Researcher: How does a nanobody grip a site where greasy strand side chains lie among lysines, beside loops offering backbone groups and acidic residues? The target is archaeal translation initiation factor 5A.

Its sequence is: METKFAAVTSLRKGSYIVIDDKPCIIKSMDISKTGKHGHAKARIEAIGLIDGQKRVIVKPGHENVPVPIIEKRRAQVLSINEHANIMDMETYETFSAEVDEEIKGQIKEGKQVEYWKISGKNIIKRVV

The starting nanobody is: EVQLVESGGGLVQAGGSLRLSCVASGIDLELNSVAWYRQPPGNERDWVATIWLGLTFYADSVKGRFTVSRDNAKNTLYLQMNSLEPEDTATYYCWDAFNEIWGQGTLVTVSS

A model of the two together, with the target as the first chain:
Amino acid sequence: METKFAAVTSLRKGSYIVIDDKPCIIKSMDISKTGKHGHAKARIEAIGLIDGQKRVIVKPGHENVPVPIIEKRRAQVLSINEHANIMDMETYETFSAEVDEEIKGQIKEGKQVEYWKISGKNIIKRVV
Amino acid sequence: EVQLVESGGGLVQAGGSLRLSCVASGIDLELNSVAWYRQPPGNERDWVATIWLGLTFYADSVKGRFTVSRDNAKNTLYLQMNSLEPEDTATYYCWDAFNEIWGQGTLVTVSS
């Protein structure tokens, strides 16, 4: 999945983190000083958002870790069939996007929408 | 208090359809990752489907037959199950990743 890096010290309970290429939510994080060099260690307990699996990792306190990229972008609706076909307003690339169930009745060809790009998937969240 | 309550299970013949509901209270389903799991008799719970930020994910065994959806106004998660097979027989649970809360389950029995 597409990721960016964040410092471990910028994360907390409820933050997203990617572990084993899977999106997770942090359930607890304990920071302790355990080495003779004074380096902090963070023990992170997280739950997989898709698979529900508990994961525990230990990282140096200032290490960078992968986190999900969540982008909010503007697009124009080109056509609607089983999916919405949209054109990004900055790149002019066209592609299919899922439509959030709550707004399906509001989208029409030609309307501008906000879509979210999450882990390589695109979903239309609102009409602009 | 956070609760998840499943309903809609029952007995159905192979090839049939059922729609399961999971009503949530004390949580906002739109902001969370919520999933369906199933536990076949005498077996472990298996992941079925997840909705996260409006995106849907499916186990390979149910792709094309099951559809997960959400009604945020009713704070309810749905699982539409089509083309049911006897191997789909299980107790179905909804699960909230943030609170780590399970519902009580609803039994689905698919006869041949």

Modeller: Every structure and outcome here is computed, and none is measured. Numbering runs sequentially along each chain. Initially, the binder's Ser33, Tyr37 and Trp47 hydrogen-bond to the backbone of the target's Leu49 to Gly52 stretch, while the CDR2 and CDR3 loops cover hydrophobic strand residues. Each mutant derives from the template, the best design so far.

Researcher: What does L31W/F57N do?

Modeller: It is predicted to be strongly deleterious. The binder's Leu31, in CDR1, only grazes target Tyr16, while Phe57 in CDR2 rests on target Lys121. The mutant has no reliable pose, so added bulk and lost aromatic packing are both possible causes.

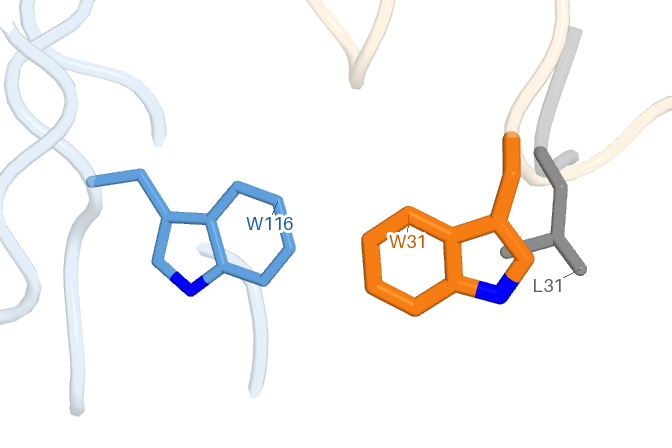
L31W is shown near target Trp116, with the old side chain gray, the new one orange and target residues blue. Here and below, any dashes link polar atoms that lie close in one sampled model; some don't hold up in repeat predictions, and the text doesn't count them.

Researcher: And S33W/T50W?

Modeller: This pair is predicted to be severely deleterious. Binder Ser33, in CDR1, packs against target Leu49 and bonds to its backbone; Thr50, in CDR2, brushes target Leu49 and Ile50. No dependable complex emerges, perhaps because two indole rings crowd that loop.

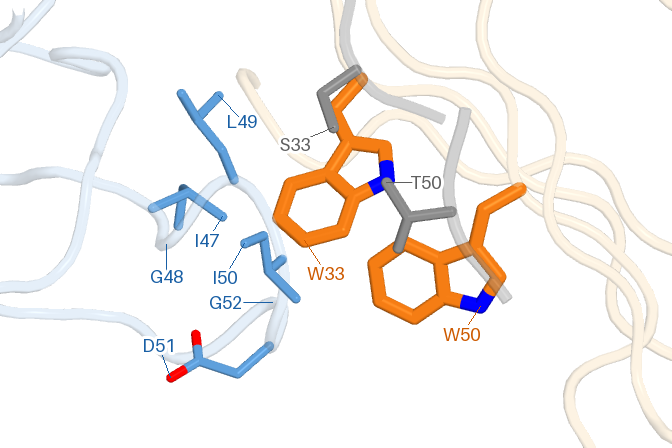
S33W/T50W is shown beside the target stretch from Ile47 to Gly52.

Researcher: How does S33Y/A97E fare?

Modeller: The prediction is strongly deleterious. Besides replacing that serine, it puts a carboxylate at CDR3 position 97, where alanine lightly touches target Ile25, Lys27, Ile47 and Leu49. Charge may be costly in such greasy surroundings, but the new contacts are uncertain.

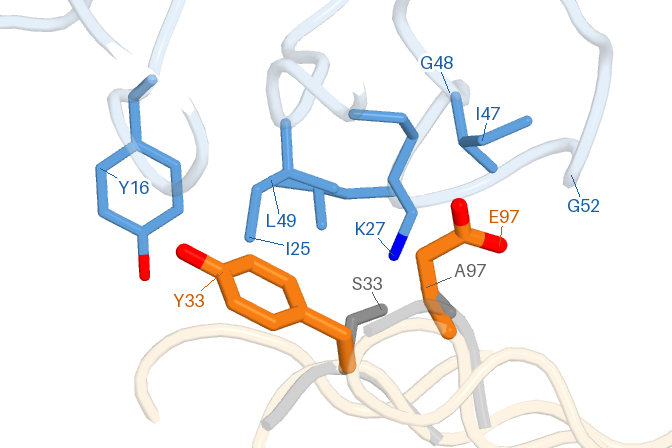
S33Y/A97E is overlaid on the template's pose, with target Tyr16, Ile25, Lys27, Ile47 and Leu49.

Researcher: What about T50E/A97M?

Modeller: It too is predicted to be highly deleterious. Both original side chains barely reach the target, and the mutant cannot be placed confidently. Glutamate may be unwelcome beside target Leu49 and Ile50, or methionine may be too long.

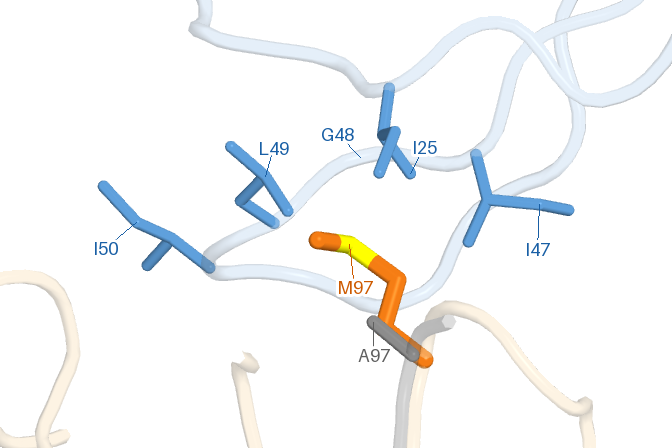
A97M is overlaid on the template's pose, near target Ile25 and Ile47 to Ile50.

Researcher: What happens with A97V/F98H?

Modeller: It is predicted to be strongly beneficial, and becomes the template. In CDR3, Val97 packs against target Ile47 and Leu49, which alanine only skimmed. His98 keeps phenylalanine's contact with target Ile25 and the backbone hydrogen bond to target Lys27, while binder Trp95 leaves target Ile47. Valine plausibly fills a small hydrophobic gap, though neither mutation is assessed alone.

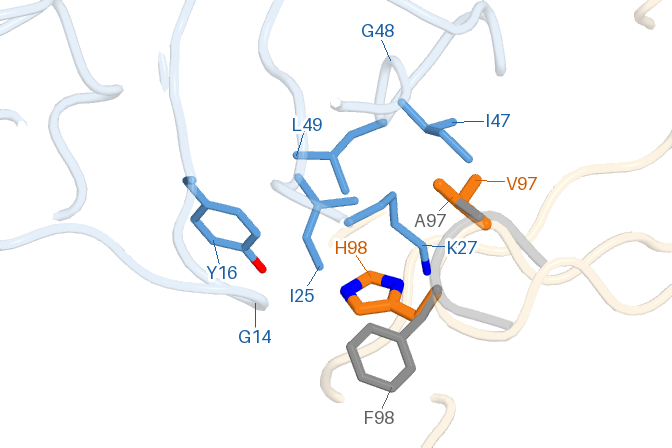
A97V/F98H is shown with target Tyr16, Ile25, Lys27, Ile47 and Leu49.

Researcher: On that template, what does L55N/E100T do?

Modeller: A large deleterious effect is predicted. Leu55 in CDR2 covers target Ile118, Lys121 and Ile123, and Glu100 in CDR3 touches target Ile47 and forms a salt bridge with target Lys27. Short, neutral polar replacements may surrender both sets of contacts, but no trustworthy pose confirms it.

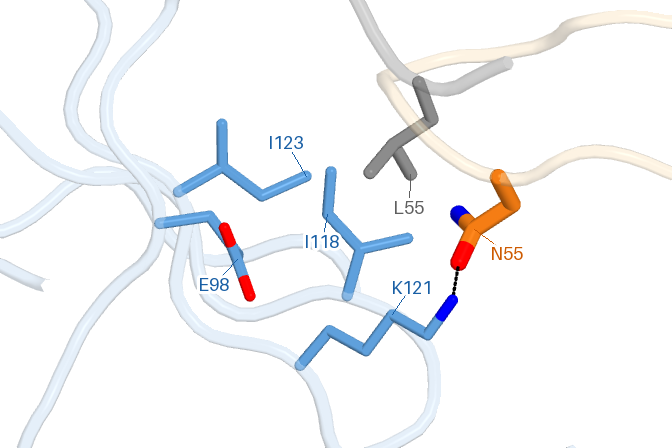
L55N is shown near target Ile118, Lys121 and Ile123.

Researcher: And L31Y/S33R?

Modeller: That is predicted to be strongly deleterious. Binder Tyr31 finds no stable partner, whereas Arg33 keeps serine's contacts with target Leu49 and adds a bond to the backbone of target Ile50. Binder Trp47 and Trp95 gain packing, but framework Asn72 loses its backbone bond to target Glu102. These contacts do not readily explain so large a penalty.

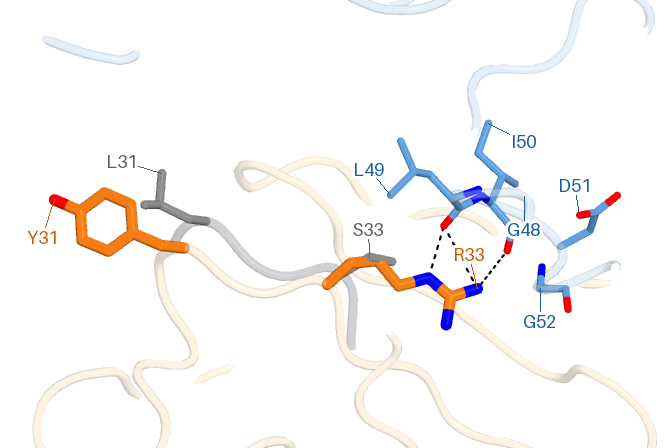
L31Y/S33R is shown with target Gly48 to Gly52.

Researcher: What comes of L53R/G54R?

Modeller: It is predicted to be severely deleterious. In CDR2, Leu53 lies against target Ile118 and bonds through its backbone to target Lys125, while Gly54 skirts target Asp100, Ile123 and Lys125. The mutant's placement is unresolved; two long cations may suit this hydrophobic, lysine-bordered patch poorly.

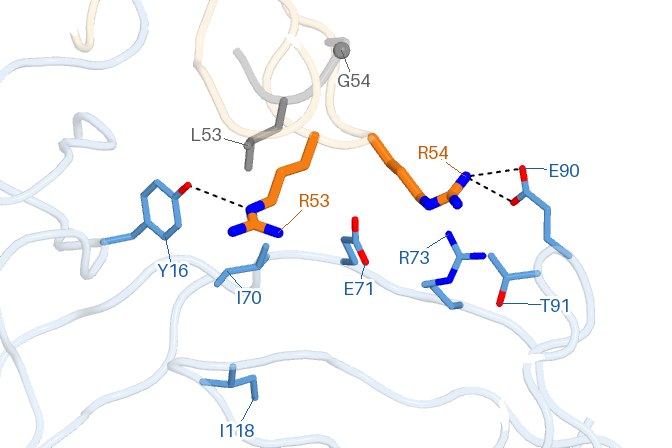
L53R/G54R is shown with target Tyr16, Ile70, Glu71, Arg73, Glu90 and Ile118.

Researcher: How about T50S/G54N?

Modeller: Again the prediction is strongly deleterious. In this template, binder Thr50 packs against target Ile50 and bonds to its backbone. Serine lacks threonine's methyl group, and asparagine may crowd or strain CDR2 where glycine fits. Without a credible pose, both remain guesses.

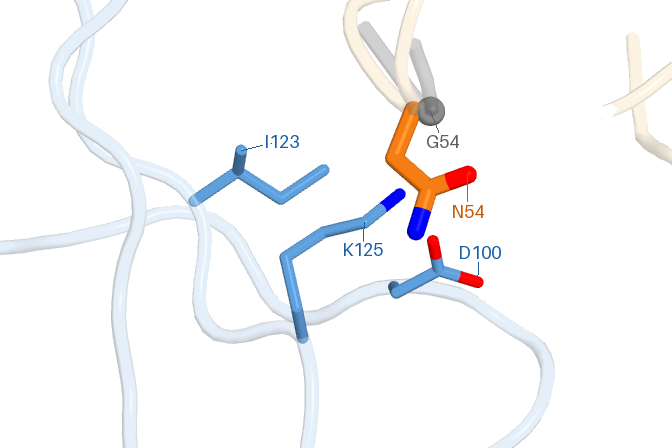
G54N is overlaid on the template's pose, near target Asp100, Ile123 and Lys125.

Researcher: What does W95L/E100W do?

Modeller: It is predicted to be beneficial, and both mutations join the template. In CDR3, Leu95 makes no lasting contact where tryptophan touched target Gly52. Binder Trp100 now covers target Ile47 and Gly52, giving up glutamate's salt bridge. Binder Leu53 also reaches target Ile70, and His98 bonds to target Tyr16, although Val97 leaves target Ile47. A broad ring may suit the surface that a glycine leaves open, but the gain belongs to the pair.

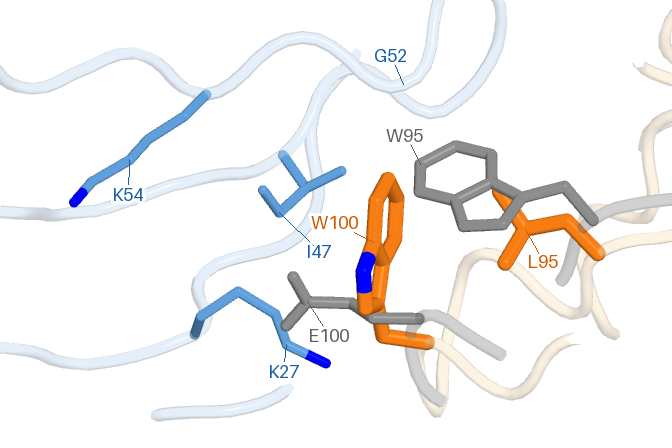
W95L/E100W is shown with target Lys27, Ile47, Gly52 and Lys54.

Researcher: And S33T/T50I?

Modeller: This mutant is predicted to be deleterious. Binder Thr33 merely grazes target Tyr16, and binder Ile50 packs against target Leu49. Both positions lose their hydrogen bonds to the target loop's backbone, as do framework Tyr37 and Trp47. The extra packing by binder Trp47 and Val97 apparently cannot compensate.

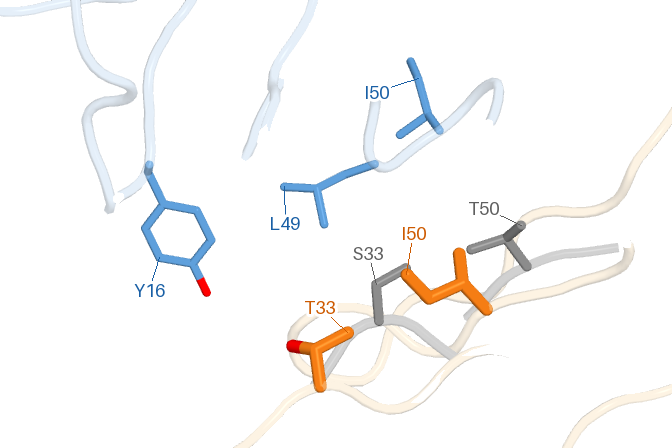
S33T/T50I is shown with target Tyr16, Leu49 and Ile50.

Researcher: What is the result for L55I/F57L?

Modeller: It is predicted to be highly deleterious. The template's Leu55 rests on target Ile118 and Lys121, and its Phe57 now lies against target Ile50. The replacements stay hydrophobic yet yield no reliable complex, suggesting that shape matters at one or both positions.

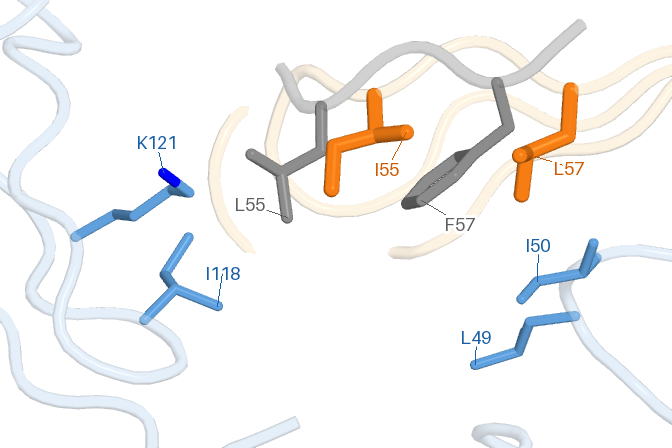
L55I/F57L is shown with target Leu49, Ile50, Ile118 and Lys121.

Researcher: How does V97I/H98Y compare?

Modeller: The predicted effect is deleterious. Binder Ile97 still touches target Leu49, and Tyr98 keeps histidine's contacts while adding packing against target Tyr16 and Leu49. However, binder Trp52 and Leu53 leave target Ile70, and Glu30 leaves target Lys125. More bulk in CDR3 may cost fit elsewhere.

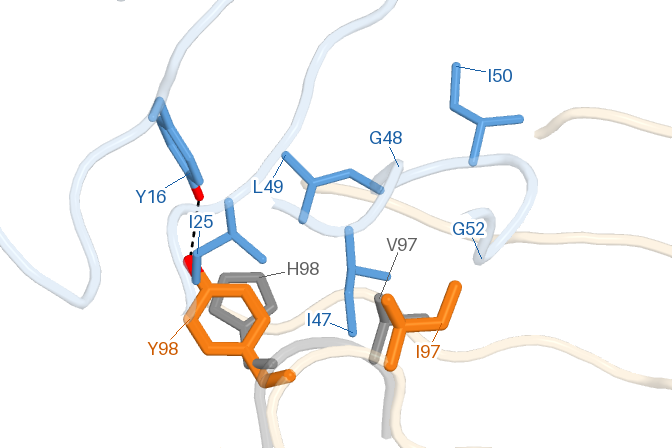
V97I/H98Y is shown with target Tyr16, Ile25, Ile47 and Leu49.

Researcher: And H98Q/N99G?

Modeller: It is predicted to be strongly deleterious. Binder Gln98 touches target Gly14 and Ile25 but lacks histidine's bonds to target Tyr16 and Lys27. Gly99, like asparagine, hardly meets target Lys27, though it may loosen CDR3. Among more distant losses, binder Trp47 no longer bonds to target Ile50.

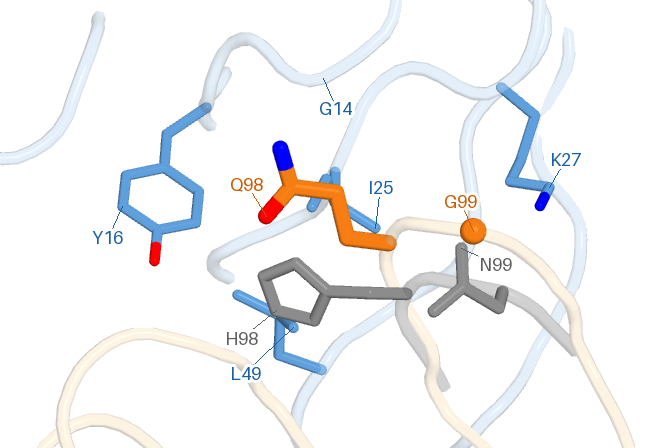
H98Q/N99G is shown with target Gly14, Tyr16, Ile25 and Lys27.

Researcher: What about S33L/G54D?

Modeller: The pair is predicted to be severely deleterious. Leucine removes the serine hydroxyl beside target Leu49, and aspartate replaces glycine near target Asp100. Lost bonding, crowding or repulsion could contribute, but the pose is too uncertain to tell.

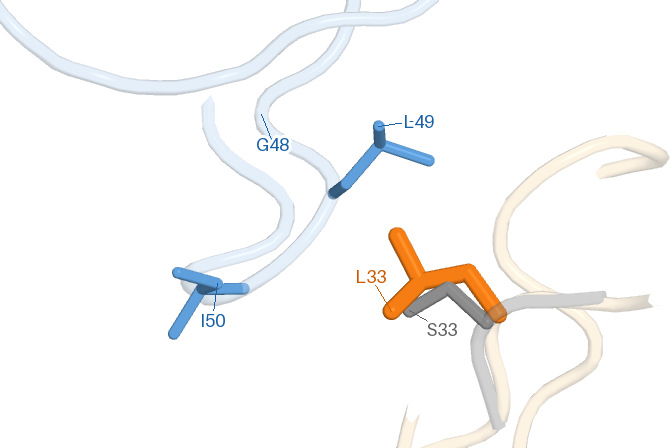
S33L is overlaid on the template's pose, beside target Gly48, Leu49 and Ile50.

Researcher: What does S33Y/L53Y do?

Modeller: It is predicted to be deleterious. Binder Tyr53 keeps leucine's contacts with target Ile70, Trp116, Ile118 and Lys125, and both new tyrosines reach target Tyr16. The pose shifts, however, and binder positions 33, 37 and 47 lose their bonds to the target loop. A new bond from binder Thr50 to the backbone of target Leu49 seems insufficient to replace them.

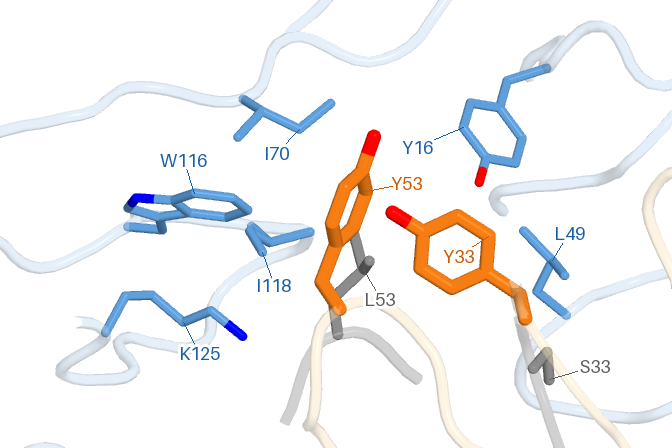
S33Y/L53Y is shown with target Tyr16, Leu49, Ile70, Trp116, Ile118 and Lys125.

Researcher: Which design is best overall?

Modeller: The one carrying W95L/A97V/F98H/E100W, a combination predicted to be strongly beneficial relative to the start.

Its sequence is: EVQLVESGGGLVQAGGSLRLSCVASGIDLELNSVAWYRQPPGNERDWVATIWLGLTFYADSVKGRFTVSRDNAKNTLYLQMNSLEPEDTATYYCLDVHNWIWGQGTLVTVSS

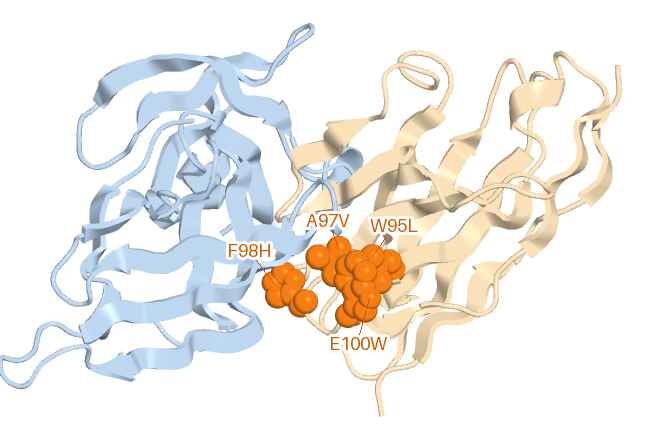
The final complex shows the target in pale blue and the binder in pale orange, with side chains that differ from the start as orange spheres.

Researcher: What does this target want from a binder?

Modeller: The predictions favor hydrogen bonds to the backbone of the target's Leu49 to Asp51 loop, supplied by small hydroxyl residues, binder Ser33 and Thr50, together with framework Tyr37 and Trp47. They also favor retaining CDR2's hydrophobic shapes: Trp52, Leu53 and Leu55 across the target's Tyr16, Ile70 and Ile118 surface, Phe57 on target Ile50, and glycine at binder position 54. Framework Arg70 and Asn72 meet target Asp100 and Glu102.

In CDR3, they favor a compact valine at 97 against target Leu49, a histidine at 98 that both packs and hydrogen-bonds, and tryptophan at 100 over target Ile47 and Gly52, accompanied by leucine at 95. They discourage bulk or charge at binder positions 33, 50 and 54, and extra packing gained at the expense of the loop's hydrogen bonds. Because every mutation comes paired with another, each single-position preference remains an inference.